Nanobody edits against a family 16 glycoside hydrolase

The target is a glycoside hydrolase family 16 protein from Thalassolituus sp.

Target sequence: MQYQPGRRRDAINHPNSVEVVDGRLIITTSSQGGETPTTGMIRTKKEFLYGYFETKVRFQKHQGHWSAMWLQSSIINQFLTPTQGGVEFDIFEYRANQPDIIQTALHWGGYGDNHQIQKQLSEISNNTENPWYIIGGLWTEAGWKVYINGNKYAEFDHPVSSQFQYIVLSLEVSKWAGEIPKNQFQDSVEFDYIRVYGEFK

Starting nanobody, numbered sequentially along the chain: EVQLVESGGGLVQPGGSLRLSCAASGFIVYNKDMSWVRQAPGKGLEWVSYIEGGDGIANYADSVKGRFTISRDNSKNTLYLQMNSLRAEDTASYYCARDRYKGDTYDVWGQGTLVTVSS

Backbone model:
């Protein structure tokens, strides 16, 4: 389902920017030049409490936007504590102006003056023969772990969430990922699958 | 009270250098994403540079890439913009700004410092 439709950061989230083609989910950032880009952001209808969240992903190629798979709490802005409000868990964030880096992050305390963040940067191997990465985020009562191609790259033992949270897939535009080209532009992230292992509630 | 105070602007010849400073109070600069934004006379705001909080990276507008460097000194809680190879089109008031969250909106601004590049 669409997540935060309309203006967000330096782009417009639009349903036409998200497609399923041959069993792959594709999110595209595009601009015809001189206008605000369009891009896409979607979430699951289902929410999860703990589990292992895995995707097979092919990253976008150009700077100016970043792809992500992350978990969000619908009540994160209502509480300062992570156990009551939940924790945004960014399983991966990828920016093409840092092509050898994947970021994993935790956010809590709302997005106002009490906003808290922990993050880890993971170096990834350049793989010109296979552009696909298998990335999984493990969420348990003991914390969070991230695996890239089967190897553990990030681990946080706090803060932990005990709230139901949903999966978000996004391709967002801002200066955080560098400047997007001012001329005609089109670039995409592709998700071959999203798999969830563990108990549902 | 959260405040940002810029300094270091002035008159400089083309090809010259300046370093702008942005002293912060009421929050820790290291923990926040920060930007430099400029406004040329009679023009709108133009983003110049971004540094993400923590041990994150810096990003630059194409017009300044390779000439300008954003940095911070955490012991002084101060953001800097080193400007080299200055051009007449760099003439502007330069503002530092605190980013709310990953380039979303600027929630704190300084009053600006004027840079004039002229022979």

All structures and binding outcomes here are computed predictions, and none has been measured in an experiment.

1. The binder's Asp33, in CDR1, only grazes target Trp176. What does Asp33Ile do to the starting design? The variant is predicted to bind far worse, with no reliable placement on the target. So faint a contact does not explain the loss, though the aspartate may help shape the binder's own loops. The starting design remains the current lead.

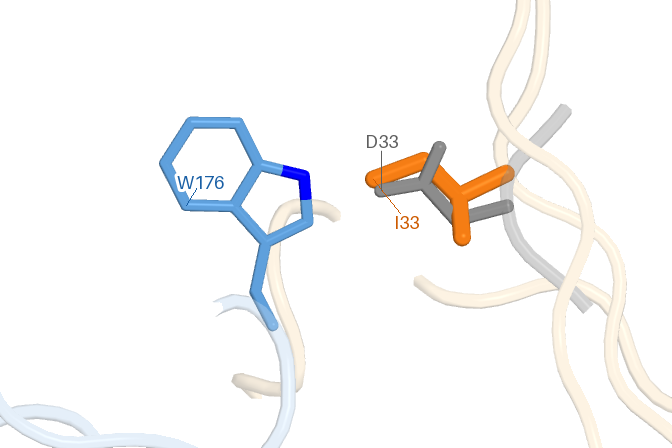
Asp33Ile beside target Trp176, with the old side chain in gray, the new one in orange and the target in blue. Here and below, any dashes link polar atoms that lie close in one sampled model; the discussion ignores those that don't recur across predictions.

2. In CDR2, Glu52 forms salt bridges with target Arg95 and Lys119 and both hydrogen-bonds to and rests against Trp176. Binder Asn59 hydrogen-bonds to target Asn97 and the backbone of Lys175 and Trp176, and lies against Gly178. In CDR3, Arg100 brushes target Tyr111, and Gly103 brushes Arg9 and Ser174. How does Glu52Trp + Asn59Leu + Arg100Tyr + Gly103Gln fare? Predicted binding is far worse, and no convincing complex forms. Losing the polar CDR2 network is a likely cause, although this round cannot separate the edits.

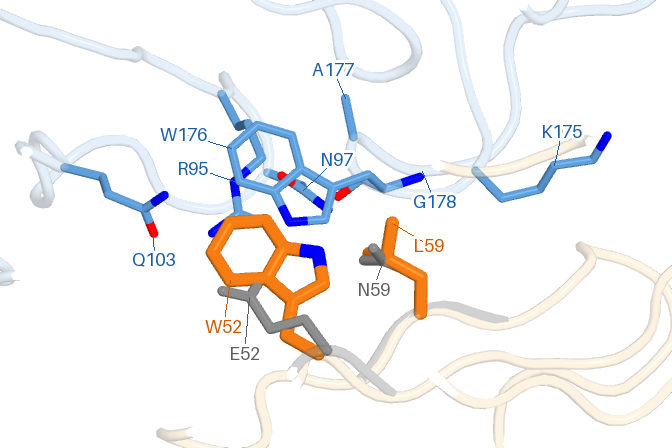
Glu52Trp + Asn59Leu laid onto the earlier pose, near target Arg95, Asn97, Lys175 and Trp176.

3. Near Glu52 and its salt bridges, CDR2's Gly56 skims target Lys119, while Ile57 leans on Arg95 and Gln98. What follows from Glu52Met + Gly56Arg + Ile57Ser + Gly103Tyr, which also enlarges the CDR3 glycine beside target Arg9? This design is predicted to bind far worse and cannot be placed with confidence. Methionine is about as long as glutamate but has no charge to pair with target Arg95 and Lys119. That may be the problem, though any of the other edits could contribute.

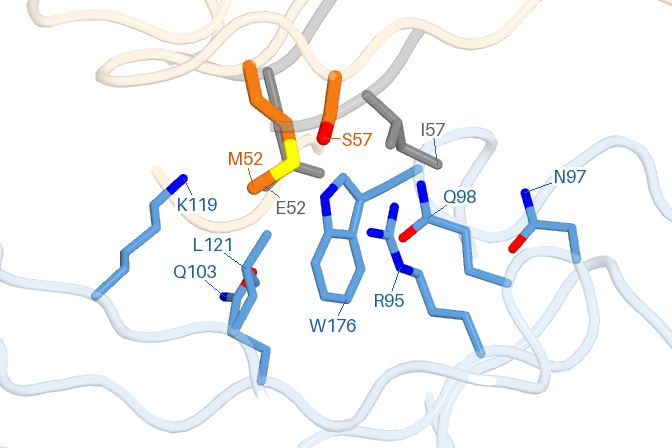
Glu52Met + Ile57Ser among target Arg95, Gln98, Lys119 and Trp176.

4. Arg98, at the base of CDR3, makes marginal contact with target Asp113. Does Arg98Asn change anything? Binding is predicted to stay about the same, so the current lead stands. Asn98 has no lasting target contact. Binder Asp99 gains a salt bridge and Gly103 a backbone hydrogen bond, both with target Lys175, while binder Lys102 loses its backbone bond to target Arg9. These shifts may roughly cancel.

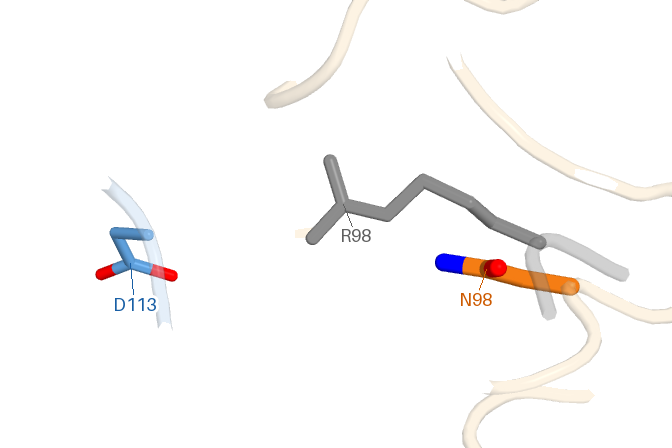
Arg98Asn near target Asp113.

5. What if Arg98Ser puts a still smaller side chain in place of the arginine near target Asp113? The prediction is again about level, and the edit is not kept. Ser98 makes no steady contact with the target. Among other shifts, binder Asp99 pairs with target Lys175, while binder Lys102 loses its bonds to target Arg9 and Asp90. Together with the previous round, this suggests that the arginine's charge adds little.

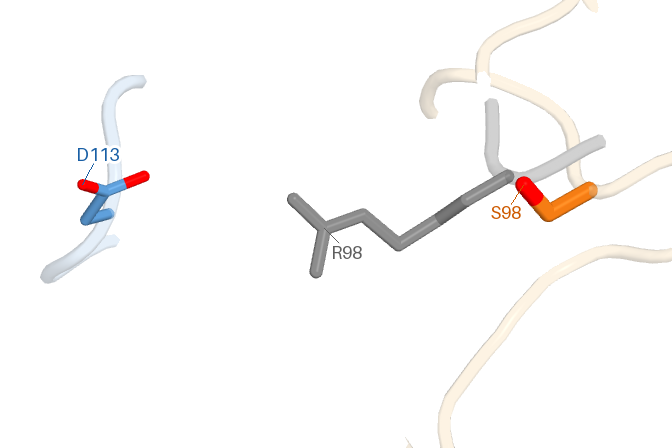
Arg98Ser near target Asp113.

6. Val29 in CDR1 has no stable target contact, and Gly53 in CDR2 hydrogen-bonds through its backbone to target Lys119. Where does Val29Ile + Gly53Asn land? It is predicted to bind about as well as the current lead, which stays. Ile29 remains out of contact, and Asn53 only grazes target Ile117 and Lys119, without the backbone bond. Binder Tyr101 now rests on target Ile117, perhaps making up the difference.

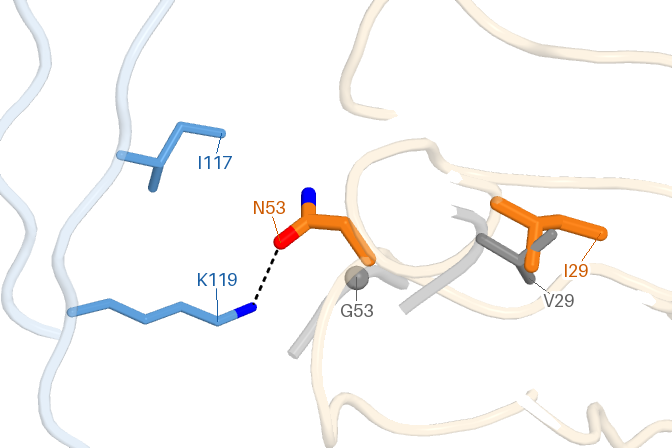
Val29Ile + Gly53Asn with target Ile117 and Lys119.

7. Binder Glu52 pairs with target Arg95 and Lys119, and binder Arg98 lies at the edge of target Asp113. What is the effect of Glu52Lys + Arg98Lys? The pair is predicted to bind far worse, leaving no trustworthy pose. Position 98 has tolerated less conservative edits, so suspicion falls on Lys52, which would bring a positive charge up to positive target side chains. Every variant lacking Glu52 fares similarly, though none changes it alone.

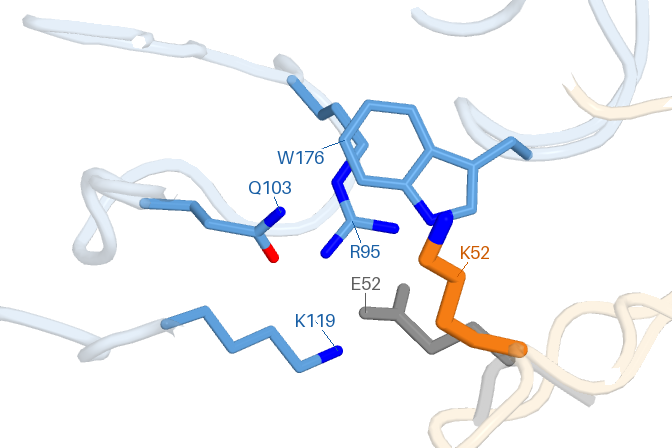
Glu52Lys with target Arg95, Gln103, Lys119 and Trp176.

8. Gly103 in CDR3 lightly touches target Arg9 and Ser174. What does adding a methyl group through Gly103Ala do? The variant is predicted to bind better and becomes the current lead. Ala103 itself only brushes Arg9, but binder Asn31 now meets target His115 and Gln116 and hydrogen-bonds to the backbone of Ile117. Binder Trp47 and Asn59 give up some contacts. Alanine may restrict a flexible loop and adjust how the binder sits, since its own contact explains little.

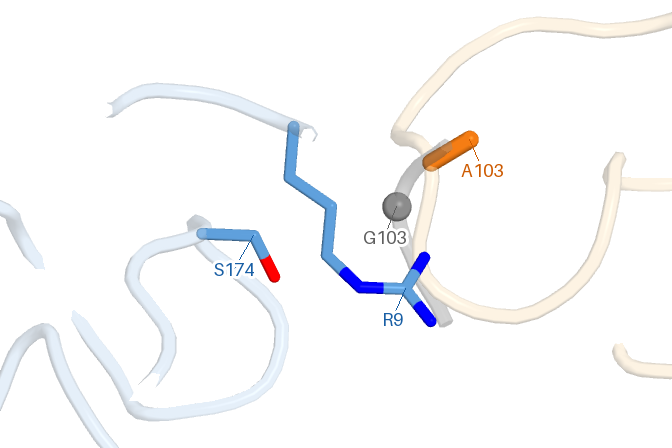
Gly103Ala beside target Arg9 and Ser174.

9. Asp55 in CDR2 just reaches target Lys119 and Leu121. How does an aromatic ring do here, in Asp55Tyr? Predicted binding is worse, and the edit is dropped. Tyr55 does settle against both residues, but the binder shifts. Its Asp104 gains a salt bridge to target Arg9 and its Asp62 a backbone bond to Glu179, while its Asn31 loses the contacts with target His115, Gln116 and Ile117. The local packing may not repay the change in overall fit.

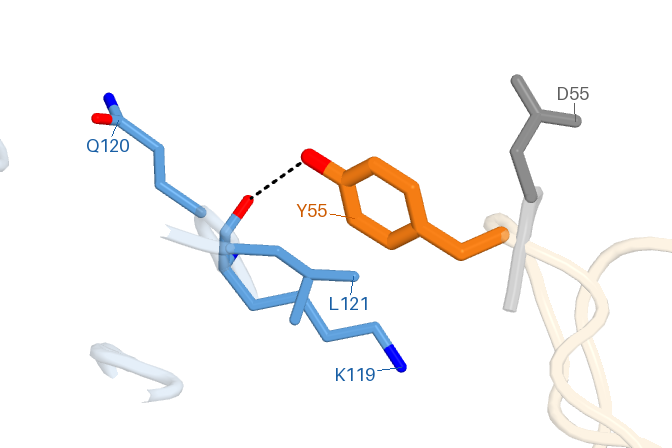
Asp55Tyr near target Lys119, Gln120 and Leu121, with the old binder laid onto the new pose.

10. In the current lead, CDR3's Tyr101 lies against target His107, Tyr111 and His115, hydrogen-bonding to His107 and, through its backbone, to Arg9. What comes of Tyr101His? Binding is predicted to be essentially unchanged, and the current lead is retained. His101 keeps the backbone bond and the packing against Tyr111. Tyrosine's additional contacts with the target histidines therefore seem dispensable.

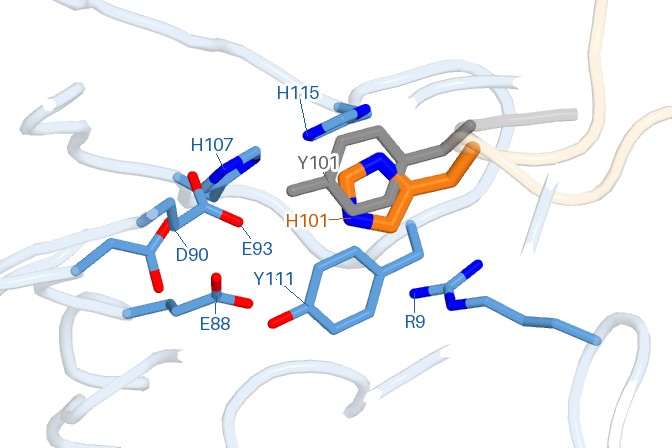
Tyr101His among target Arg9, His107, Tyr111 and His115.

11. In CDR2, Gly54 skims target Ile117 and Lys119, and Asp55 skims Lys119 and Leu121. In CDR3, Tyr101 sits against target His107, Tyr111 and His115, and Ala103 brushes Arg9. How does Gly54Phe + Asp55Phe + Tyr101Leu + Ala103Ser compare? It is predicted to bind better, and all four edits enter the current lead. Phe54 covers target Ile117 and Lys119, and Phe55 covers Lys119, Gln120 and Leu121. Leu101 keeps the backbone bond to target Arg9 and lies against Tyr111 and His115, while Ser103 grazes Arg9 and Asp10. Binder Trp47, Tyr50 and Asn59 regain contacts as Asn31 loses its own. The phenylalanines plausibly help by burying nonpolar surface along the target strand, including the lysine's hydrocarbon stem, but no edit is isolated.

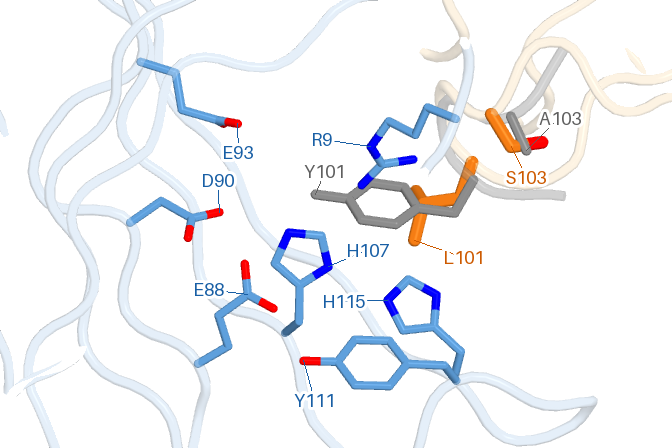
Tyr101Leu + Ala103Ser with target Arg9, His107, Tyr111 and His115.

12. Lys32 in CDR1 has no persistent contact with the target. Does Lys32Tyr matter? The variant is predicted to bind far worse, with no dependable pose, and is set aside. The contacts offer no explanation. As with neighbouring Asp33, the original residue may support the conformation of the binding loops.

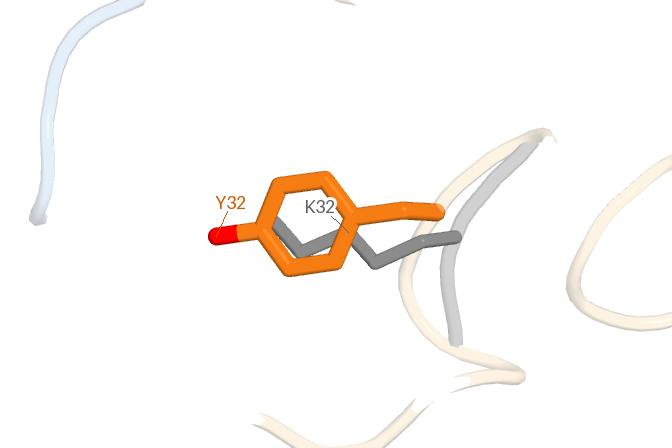
Lys32Tyr laid onto the earlier pose, with no target residue close enough to draw.

13. Across CDR2, Tyr50 rests on target Lys175 and Trp176, Phe55 on Lys119 through Leu121, and Ile57 on Gln98, while Asn59 bonds to target Asn97 and the backbone of Lys175 and Trp176. What happens with Tyr50Arg + Phe55Tyr + Ile57Val + Asn59Ser? Binding is predicted to be far worse, so the current lead holds. Tyr55 preserves the packing, but Arg50 and Val57 make only glancing contacts, and Ser59 makes no steady one. Binder Trp47 also leaves target Lys175 and Glu179, and binder Glu52 loses its hydrogen bond to Trp176. Shorter side chains and a positive charge near target Lys175 may together loosen this patch.

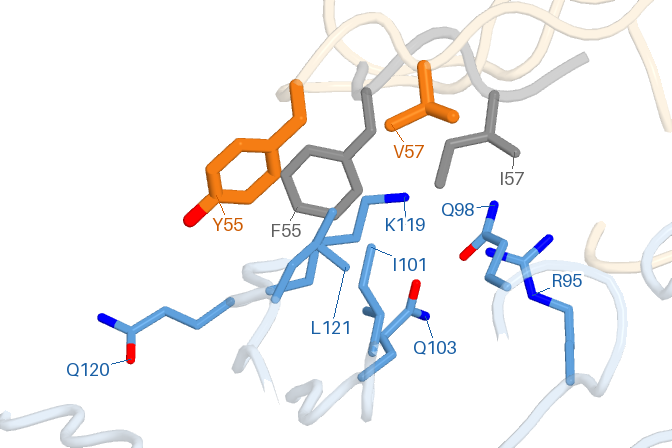
Phe55Tyr + Ile57Val near target Gln98, Lys119, Gln120 and Leu121.

14. Binder Tyr50 lies against target Lys175 and Trp176, whereas Thr105 in CDR3 has no steady target partner. What does Tyr50Leu + Thr105Asp bring? This design is predicted to bind better and takes over as the current lead. Leu50 packs against Lys175 alone, Asp105 stays out of contact, and binder Asn59 no longer rests on target Gly178. These contacts do not account for the gain, and either edit could be responsible.

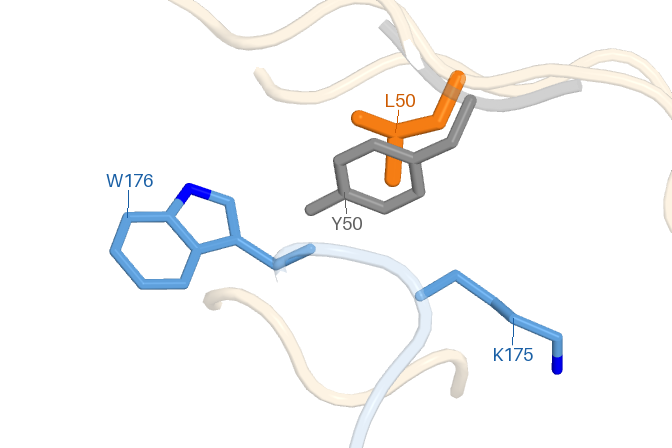
Tyr50Leu beside target Lys175 and Trp176.

15. Binder Phe55 covers target Lys119, Gln120 and Leu121, and binder Leu101 meets Arg9, Tyr111 and His115. What if Phe55Asp + Leu101Tyr restores the starting residues? The result is predicted to bind worse and is not adopted. Asp55 forms a salt bridge with target Lys119 and touches Leu121, while Tyr101 keeps the backbone bond and lies against target His107 and Ile117. Binder Phe54, however, loses its hold on Ile117 and Lys119. The paired phenylalanines may be worth more than the new salt bridge, although the two edits are not separated.

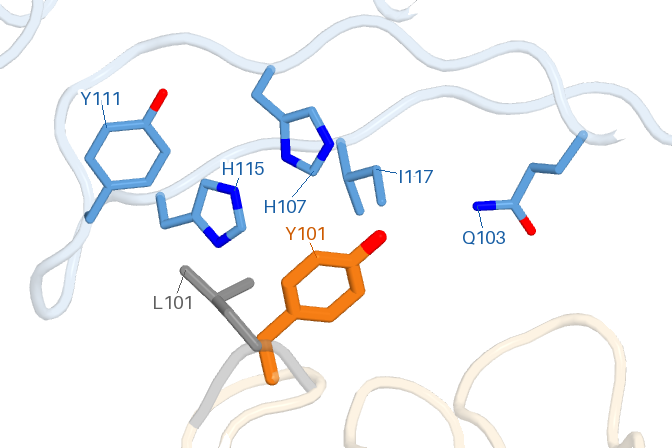
Leu101Tyr among target His107, Tyr111, His115 and Ile117.

The best design overall comes from round 14 and carries Tyr50Leu + Gly54Phe + Asp55Phe + Tyr101Leu + Gly103Ser + Thr105Asp. It is predicted to bind far better than the start, with moderate confidence in the modelled interface.

Final sequence: EVQLVESGGGLVQPGGSLRLSCAASGFIVYNKDMSWVRQAPGKGLEWVSLIEGFFGIANYADSVKGRFTISRDNSKNTLYLQMNSLRAEDTASYYCARDRLKSDDYDVWGQGTLVTVSS

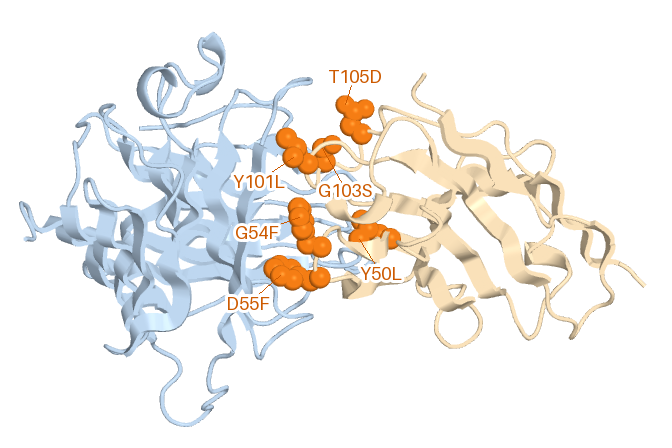
The final complex, with the target in pale blue, the binder in pale orange and side chains that differ from the start as orange spheres.

The predictions favor a CDR2 that combines polar anchors with nonpolar packing. That means glutamate at 52 facing target Arg95, Lys119 and Trp176, asparagine at 59 bonding to target Asn97 and the backbone of Lys175 and Trp176, and phenylalanines at 54 and 55 over the target strand from Ile117 to Leu121. Uncharged, bulky side chains complete the patch, with binder Trp47 and Leu50 against target Lys175 and binder Ile57 against Gln98. Most of these preferences are inferred from combined edits.

In CDR3, the predictions favor a small residue such as alanine or serine over glycine at 103. Position 101 accepts tyrosine, histidine or leucine, each keeping the backbone bond to target Arg9. Binder Lys102 pairs with target Glu93 and lies against Trp66 and Trp176, and binder Asp104 pairs with target Lys175, although, like Trp47, neither is tested by an edit.

The predictions disfavor designs that remove or reverse the charge at binder position 52, replace Asn59, or carry arginine at 50 or tyrosine at 55. They also argue against tyrosine at 32 and isoleucine at 33, even though the original residues there have almost no contact with the target.